Fitting a minibinder to a Nocardia putative restriction endonuclease domain

This site on a putative restriction endonuclease domain-containing protein from Nocardia posed a problem of mixed chemistry. Aromatic and aliphatic side chains lay among acidic and basic ones, with backbone groups available for hydrogen bonding, and a binder had to make up for whatever water it displaced from the polar parts. All structures and binding outcomes here were computed, not measured.

Target sequence: MATHSIACAHRRGWTYQQVRDIELPYDWELVDGEITVRPRTDLWRNRVRDALLIALGGSRRAPYAVFAQQCVLVDEYNPAVPDITVVDQTCVDPYSTECLPPEAVTLVVDIVSETDHIDAWFRKPQLYATAGIAYFWRVERDEADRPIVYEYWLDHESGEYLPAPSGPHTGTLATRAPYPVRVDLTGFGADGH

Starting minibinder, 63 residues: MKILQEAIEKSGDFRIYEAEYEEDGEKYLFVRIQDLDEPDVVQESIYLLDENGDPSLVSSRFN

Backbone model:
């Protein structure tokens, strides 16, 4: 006969439900149950996010919708907030105030900088992969302030994101996953804005 | 160490203490979040603030 000892050991960490209504005087995120202050955004990041949002939104077809800064409940300790999410609307309640279930999310896009916390570079992609999110884009800023888009596809055999065959994108992003989209990435950097 | 600014706030069942302080020429932000229904559940975090006030996490822990 198997015996069950003390039920789950106490885990130290806030859950999404515990903190979803907390009001802090700064922008924050919850990663692995820890509340941290979110780095401030800058105009470059906002311009890139808006350009991607417009392009993804303009090219979308049913059932997809595209959102900026929509939270996704990877698990109870990880209500992630990517810069952009592409959502299958057939999987969601449009009137819910809860973070989205990860099975409703097809693509997440994170814009990262060299000064961002290590979680933005390494932990968050692992969380997205564990959640089964098919596509992930990491947007970096090169030395001339031009965006570079690294496109990843989830490999279900390994459970890891692998670089998409189209490679990294500069100047023009053109891809077919999750649907055909083309984004003009020129106009950023030193000779743009 | 010199405290430059501090505040205590309440948000629902949480008490939040925050303090900006200076030590060895660097500015920091200390944050304590306490669950008032389970007072032993406390998270404390320290951030380094750059010249623009942008935070970088130094440490975080539950007590």
């Amino acid at each position: 006969m198997a015996t069950h000892s003390i039920a789950c050991a106490h885990r130290r960490g806030w859950t999404y439900q515990q903190v979803r209504d907390i009001e802090l005087p700064y922008d924050w995120e919850l990663v692995d149950g820890e509340i941290t202050v979110r780095p401030r955004t800058d105009l470059w990041r906002n311009r890139v996010r808006d350009a991607l949002l417009i392009a993804l939104g303009g090219s979308r077809r049913a059932p997809y919708a595209v959102f900026a800064q929509q939270c996704v409940l990877v698990d109870e300790y990880n209500p992630a907030v990517p810069d952009i999410t592409v959502v299958d609307q057939t999987c969601v309640d449009p009137y819910s105030t809860e973070c989205l279930p990860p099975e409703a999310v097809t693509l997440v896009v994170d814009i990262v900088s060299e000064t961002d916390h290590i979680d933005a570079w390494f932990r968050k992609p692992q969380l997205y992969a564990t959640a089964g999110i098919a596509y992930f884009w990491r947007v970096e800023r090169d030395e001339a302030d031009r965006p570079i888009v690294y496109e990843y596809w989830l490999d279900h055999e390994s459970g890891e994101y692998l670089p998409a065959p189209s490679g990294p994108h500069t100047g023009t992003l053109a891809t077919r996953a999750p649907y055909p989209v083309r984004v003009d990435l020129t106009g950023f950097g030193a000779d743009g804005h | 160490m010199k405290i430059l600014q501090e505040a205590i706030e309440k948000s629902g069942d949480f008490r939040i203490y925050e303090a900006e302080y200076e030590e060895d020429g660097e500015k920091y932000l200390f944050v304590r979040i306490q669950d008032l229904d389970e007072p032993d559940v406390v998270q404390e975090s320290i951030y380094l603030l750059d010249e623009n006030g942008d935070p970088s996490l130094v440490s975080s822990r539950f007590n």

Each mutant was made from the best design so far, the baseline, and compared with it.

The D40R/N52Y mutant was predicted to be detrimental to binding. Both substitutions sat in binder loops. D40 had no lasting contact with the target, while N52 hydrogen bonded through its backbone to target R40. The mutant could not be placed reliably, so the contacts offered no explanation, and neither substitution could be singled out.

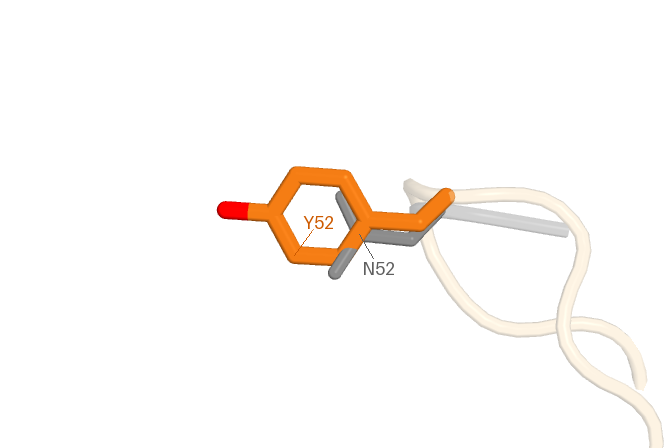
N52Y, with no target residue near enough to draw; close-ups show the old side chain in gray, the new one in orange and target residues in blue. These views use one predicted model apiece and draw its polar contacts as dashes; the text goes by what most predictions agree on, which may be fewer bonds.

As a result of S11D, predicted affinity fell. This loop serine had rested against target I22 and E23 and hydrogen bonded to the E23 backbone. The mutant had no dependable binding mode, plausibly because aspartate put a negative charge next to a glutamate.

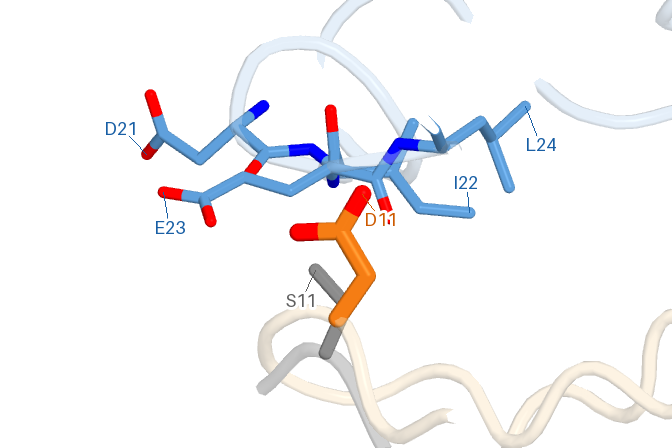
S11D laid onto the baseline pose, with target D21, I22, E23 and L24.

The S45Y mutant was expected to bind far less tightly than the baseline. S45, on strand 4, had only grazed target I35, and with tyrosine no convincing complex emerged. Light contact need not mean spare room, and the ring was probably too large for the space.

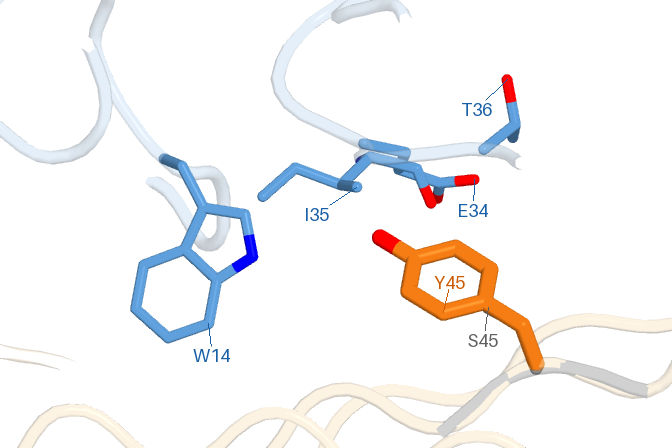
S45Y laid onto the baseline pose, with target W14, E34, I35 and T36.

Owing to D54N, the modelled complex strengthened, and this mutant became the baseline. The strand 5 aspartate had leaned on target R40, whereas asparagine lay against target P39 and hydrogen bonded to the R40 backbone. An amide can donate a hydrogen bond where a carboxylate cannot, which may have been worth more than a negative charge near the arginine.

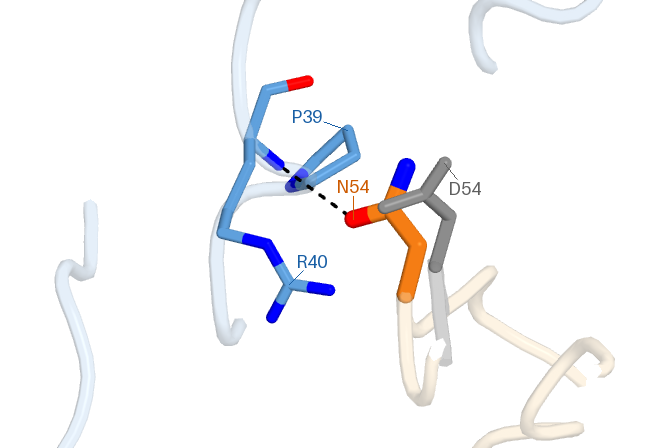
D54N beside target P39 and R40.

In the Q43H mutant, the predicted interaction was greatly weakened. From strand 4, Q43 had touched target W14, E34 and I35, hydrogen bonding to W14 and the I35 backbone. Histidine left the binder's placement uncertain. Its shorter, stiffer side chain presumably could not put a donor and an acceptor where glutamine had.

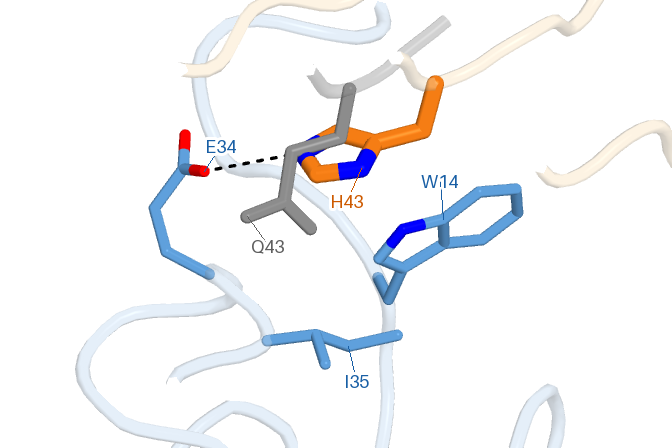
Q43H with target W14, E34 and I35.

The computed verdict on F14Y was unfavorable. Binder F14, on strand 2, had nestled among target W14, Q18, V19 and I22, and the mutant yielded no trustworthy complex. Tyrosine adds only a hydroxyl, suggesting that this largely nonpolar patch lacked either room or a partner for it.

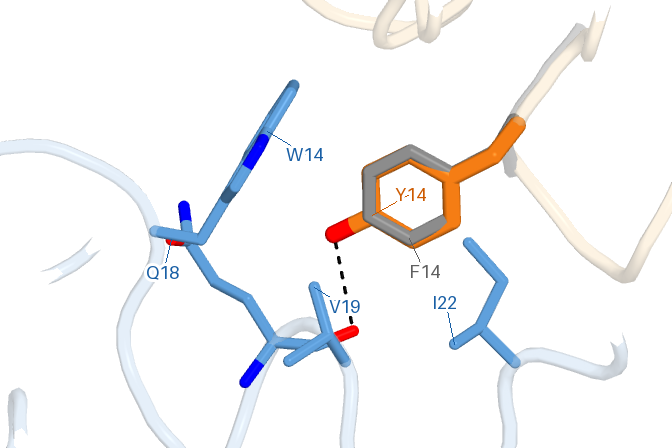
Binder F14Y among target W14, Q18, V19 and I22.

As a result of D13K, predicted affinity rose, and the substitution joined D54N in the baseline. Neither residue at this loop position made a persistent target contact. Nearby, binder E9 picked up target I22 and a hydrogen bond to the E23 backbone, and binder K10 reached E23. Meanwhile binder S11 lost its hydrogen bond, and binder F14 and L29 lost touch with target Q18 and Y26, respectively. The benefit looked indirect, perhaps from a rearranged loop or a friendlier charge near target E23.

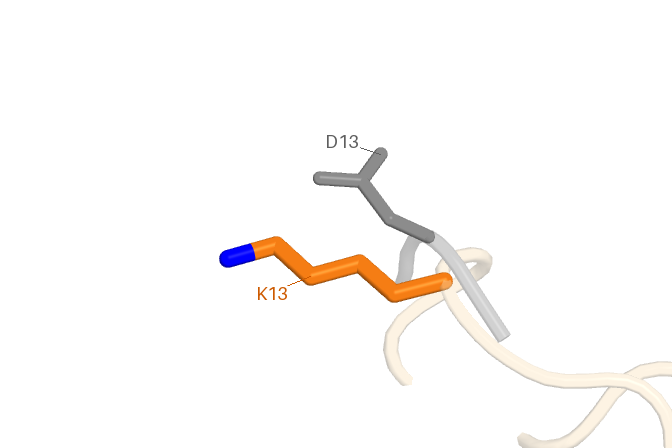
D13K, with no target residue near enough to draw.

The D35N/F62V mutant was expected to bind much more weakly than the baseline. Binder position 35, on strand 3, stayed against target W14. On strand 5, F62 had spanned target R11, R12, G13, W14 and E34, but valine missed R11 and W14. New hydrogen bonds from binder E38 to target Q18 and from the binder N52 backbone to target R40 did not compensate. Losing the ring was a plausible cost, although D35N may have contributed.

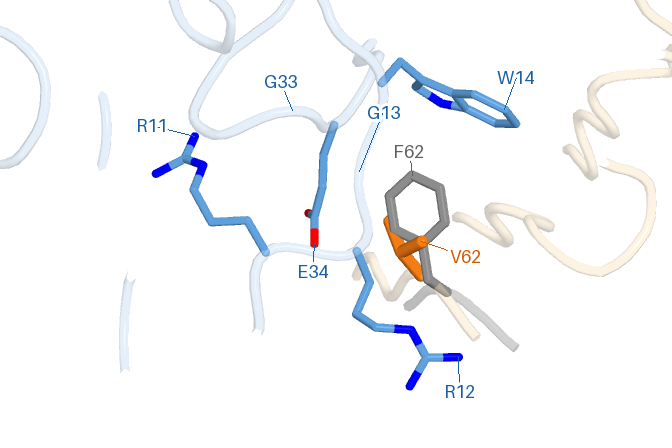
F62V with target R11 to W14, G33 and E34.

Owing to E9H and E38W, both in loops, the modelled complex weakened. Histidine kept the glutamate's contacts with target I22 and E23 and added a hydrogen bond to the target D21 backbone. E38 had just brushed target R12, and tryptophan found no stable partner. Binder E18, L29 and V41 gained contacts, while binder K10 lost target E23. These changes did not readily explain the decline.

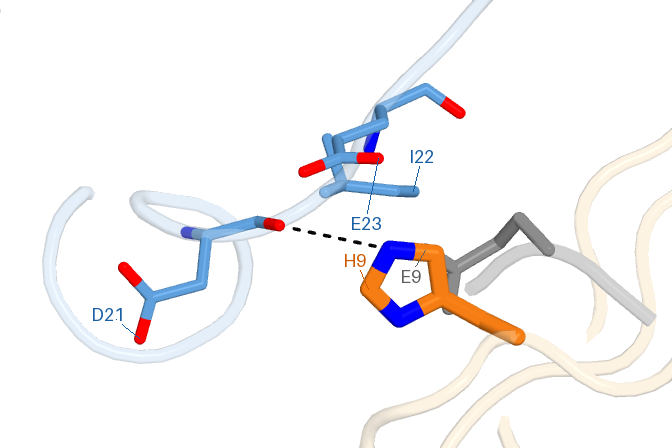
E9H with target D21, I22 and E23.

In the F62K mutant, the computed interaction was weakened. Lysine still touched target W14 and hydrogen bonded to the target G33 backbone, but gave up the rest of the phenylalanine's footprint. Target W14 also switched its hydrogen bond from binder Q43 to binder D35. As a lone substitution, this suggested that a broad, flat ring suited the surface better than a flexible, charged chain.

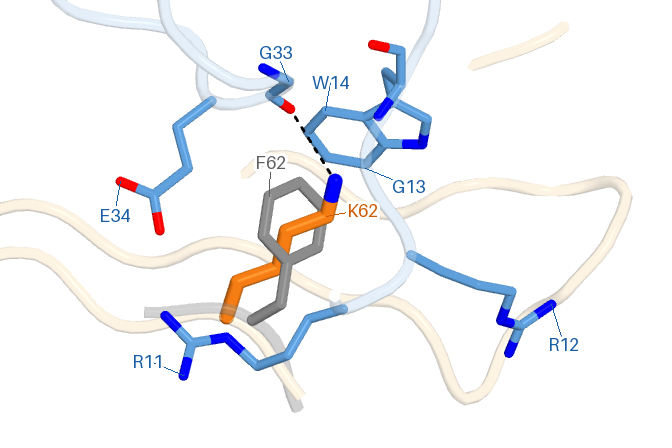
F62K with target R11 to W14, G33 and E34.

The Y47W/F62M mutant was predicted to be strongly detrimental. On strand 4, tryptophan kept the tyrosine's contact with target T36 and V37 but lost its hydrogen bond to the V37 backbone. Methionine retained only target G13 and W14, and binder N54 lost its hydrogen bond to target R40. Both the missing hydroxyl and the smaller footprint could have mattered.

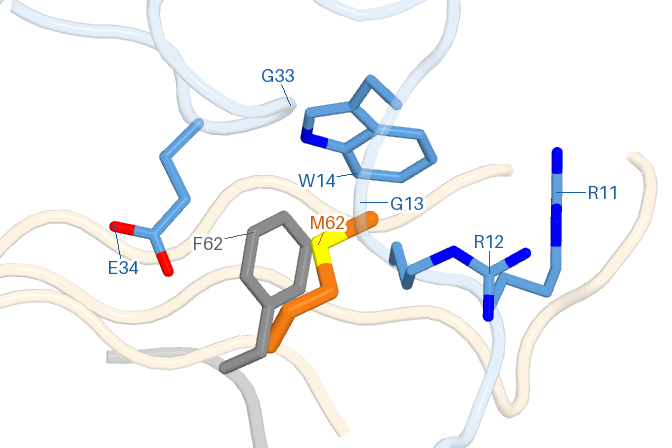
F62M with target R11 to W14, G33 and E34.

As a result of F14N, predicted affinity dropped sharply. The baseline phenylalanine had sat against target W14, V19 and I22, and without it no reliable arrangement was found. A small polar amide was probably a poor match for that greasy patch. Together with F14Y, this pointed to a preference for a wholly nonpolar ring.

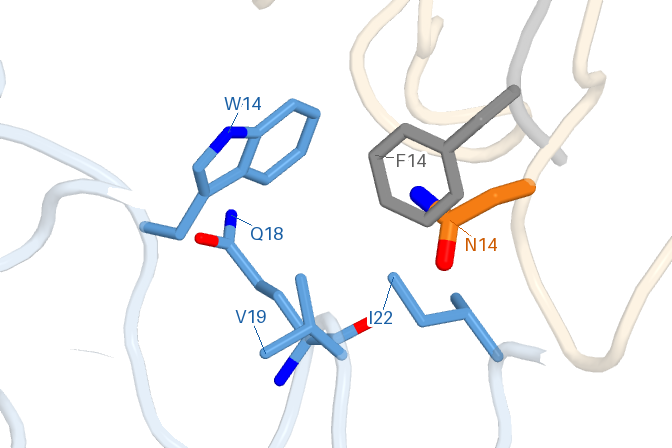
Binder F14N among target W14, Q18, V19 and I22.

The E18R/I33T mutant was expected to bind far less tightly than the baseline. E18, on strand 2, had skimmed target P25 and Y26, while I33, on strand 3, had pressed against target W14 and I35. The mutant's position was unresolved. Threonine may have undermined the hydrophobic contact, but its effect could not be separated from that of the bulky arginine.

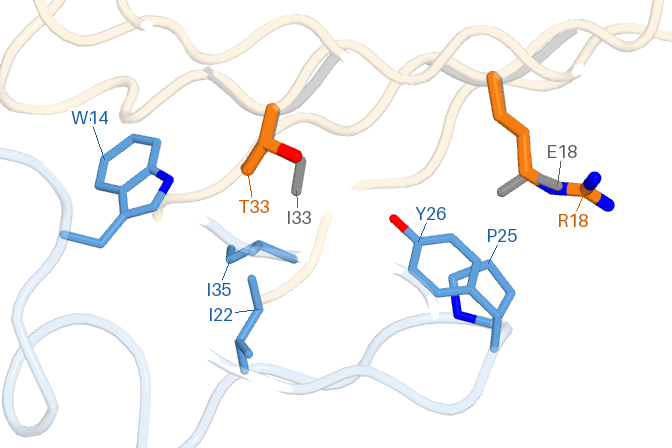
I33T and E18R with target W14, I22, P25, Y26 and I35.

Owing to K10P and E18V, the modelled complex strengthened greatly, and both entered the baseline. Proline gave up the loop lysine's contact with target E23, while valine settled onto target P25. Binder L4 also reached P25, binder Q5 replaced E9 in hydrogen bonding to the target E23 backbone, and binder F14 regained target Q18. Binder E9 and F62 let go of target I22 and R12, respectively. Valine suits both a strand and a nonpolar neighbor, and proline restricts a loop, so either or both might have helped.

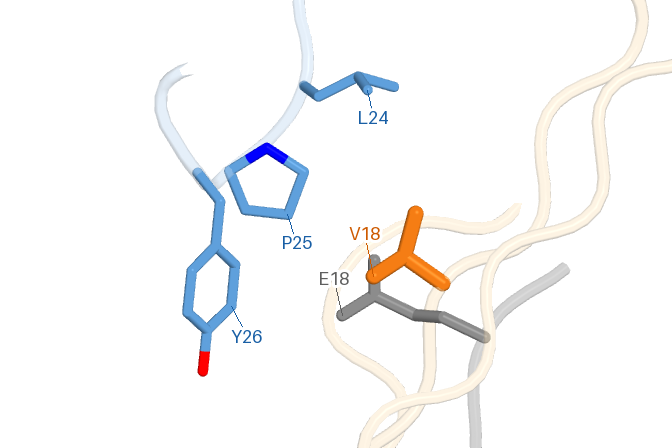
E18V with target L24, P25 and Y26.

In the L29K mutant, the predicted interaction was severely weakened. The strand 3 leucine had lain against target Y26 and V37, whereas lysine held no lasting contact. The binder shifted, with its L4 and Q5 losing their holds on target P25 and the E23 backbone while its E9 and P10 moved in. The cost of burying a charge at a hydrophobic spot was the likely cause.

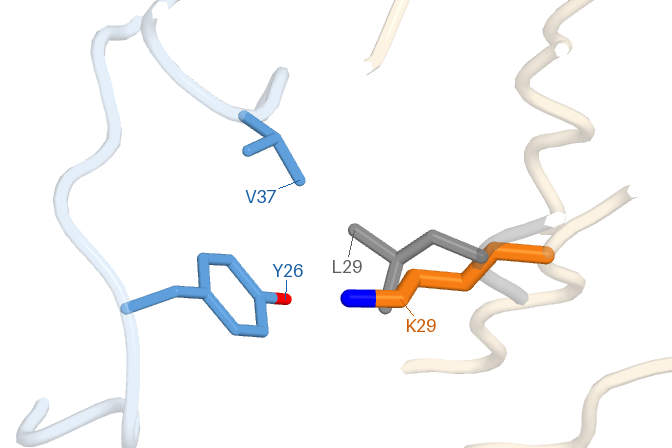
L29K with target Y26 and V37.

The computed verdict on P55T/F62Y was highly unfavorable. On strand 5, P55 had touched target Y26, V37 and P39, and threonine lost P39. Tyrosine at 62 kept target G13 and W14 but lost R11. Each substitution brought a hydroxyl to a formerly nonpolar side chain, though these modest contact losses neither fully explained the drop nor showed which mattered more.

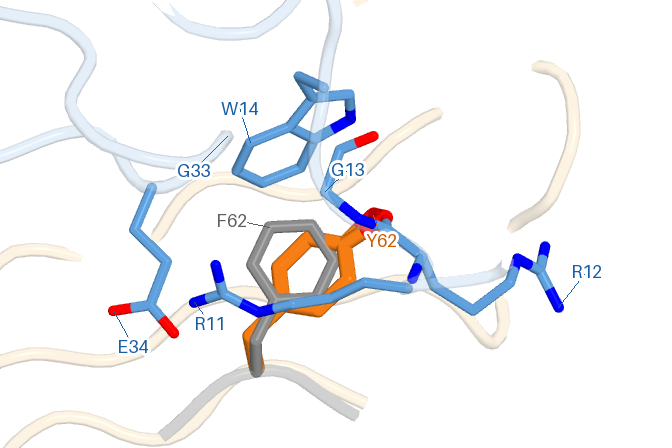
F62Y with target R11 to W14, G33 and E34.

As a result of V18M and P55L, much predicted affinity was lost. Methionine touched target Y26 as well as P25, and leucine added target R38 to the proline's contacts. Elsewhere, binder L4 left target P25, binder L29 left target V37, and the hydrogen bond to the target E23 backbone passed from binder Q5 back to E9. One or both larger side chains may have propped the neighboring surfaces apart.

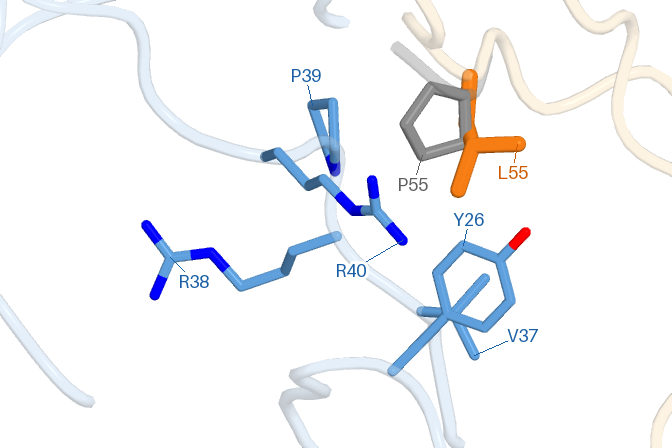
P55L with target Y26 and V37 to R40.

The N54W/F62D mutant was expected to bind much less tightly than the baseline. Tryptophan lay against target R40 and D42 but lacked the asparagine's hydrogen bond to the R40 backbone. Aspartate surrendered the phenylalanine's packing and placed a negative charge near target E34, and target W14 again traded binder Q43 for D35 as its hydrogen bond partner. Either substitution could have been costly.

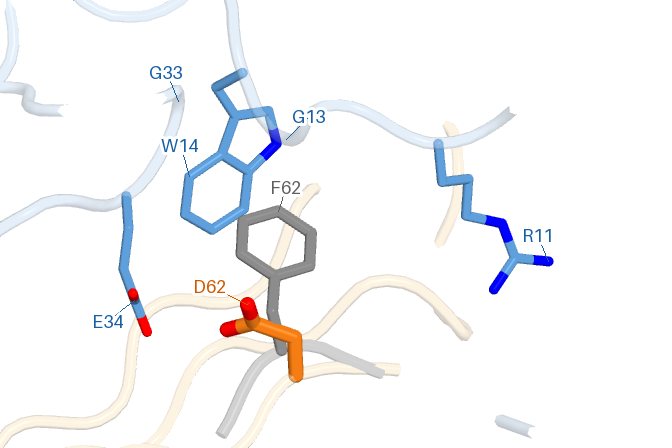
F62D with target R11, G13, W14, G33 and E34.

The best design overall carried K10P, D13K, E18V and D54N. It was predicted to bind far better than the starting design, and its interface was modelled with confidence.

Final sequence: MKILQEAIEPSGKFRIYVAEYEEDGEKYLFVRIQDLDEPDVVQESIYLLDENGNPSLVSSRFN

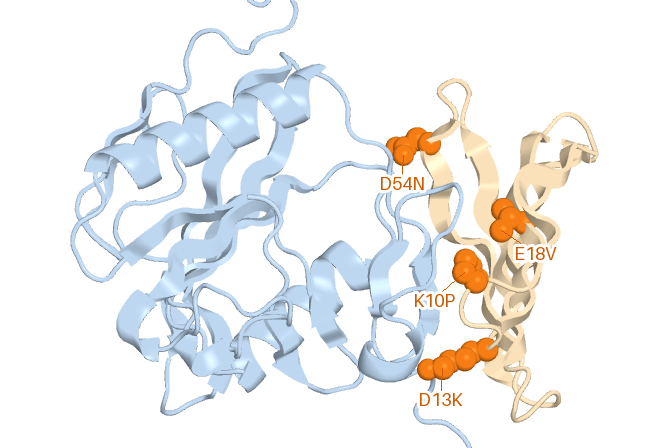
The whole final complex, with the target in pale blue, the binder in pale orange and side chains that differ from the start as orange spheres.

The predictions favored a closely fitted nonpolar face on the binder's sheet. Binder F14, I33 and F62 gathered around target W14, with phenylalanine preferred over every single substitution tried at 14 and 62. Binder L4 and V18 covered target P25, and binder L29 and P55 covered target Y26 and V37. The favored polar side chains reached the target backbone, with binder Q5, Q43, Y47 and N54 bonding to target E23, I35, V37 and R40, respectively. Lysine at binder position 13 helped without a lasting contact. The evidence for changing binder positions 10, 18, 33, 47 and 55 came only from paired substitutions, and L4 and Q5 were never varied.

The predictions argued against a bulky ring at binder position 45, histidine at 43, added polarity at 14, aspartate at 11, and lysine at 29 or 62. Extra contacts alone were a poor guide, since the favored designs kept the hydrophobic patches snugly covered while supplying hydrogen bonds to the exposed backbone around them.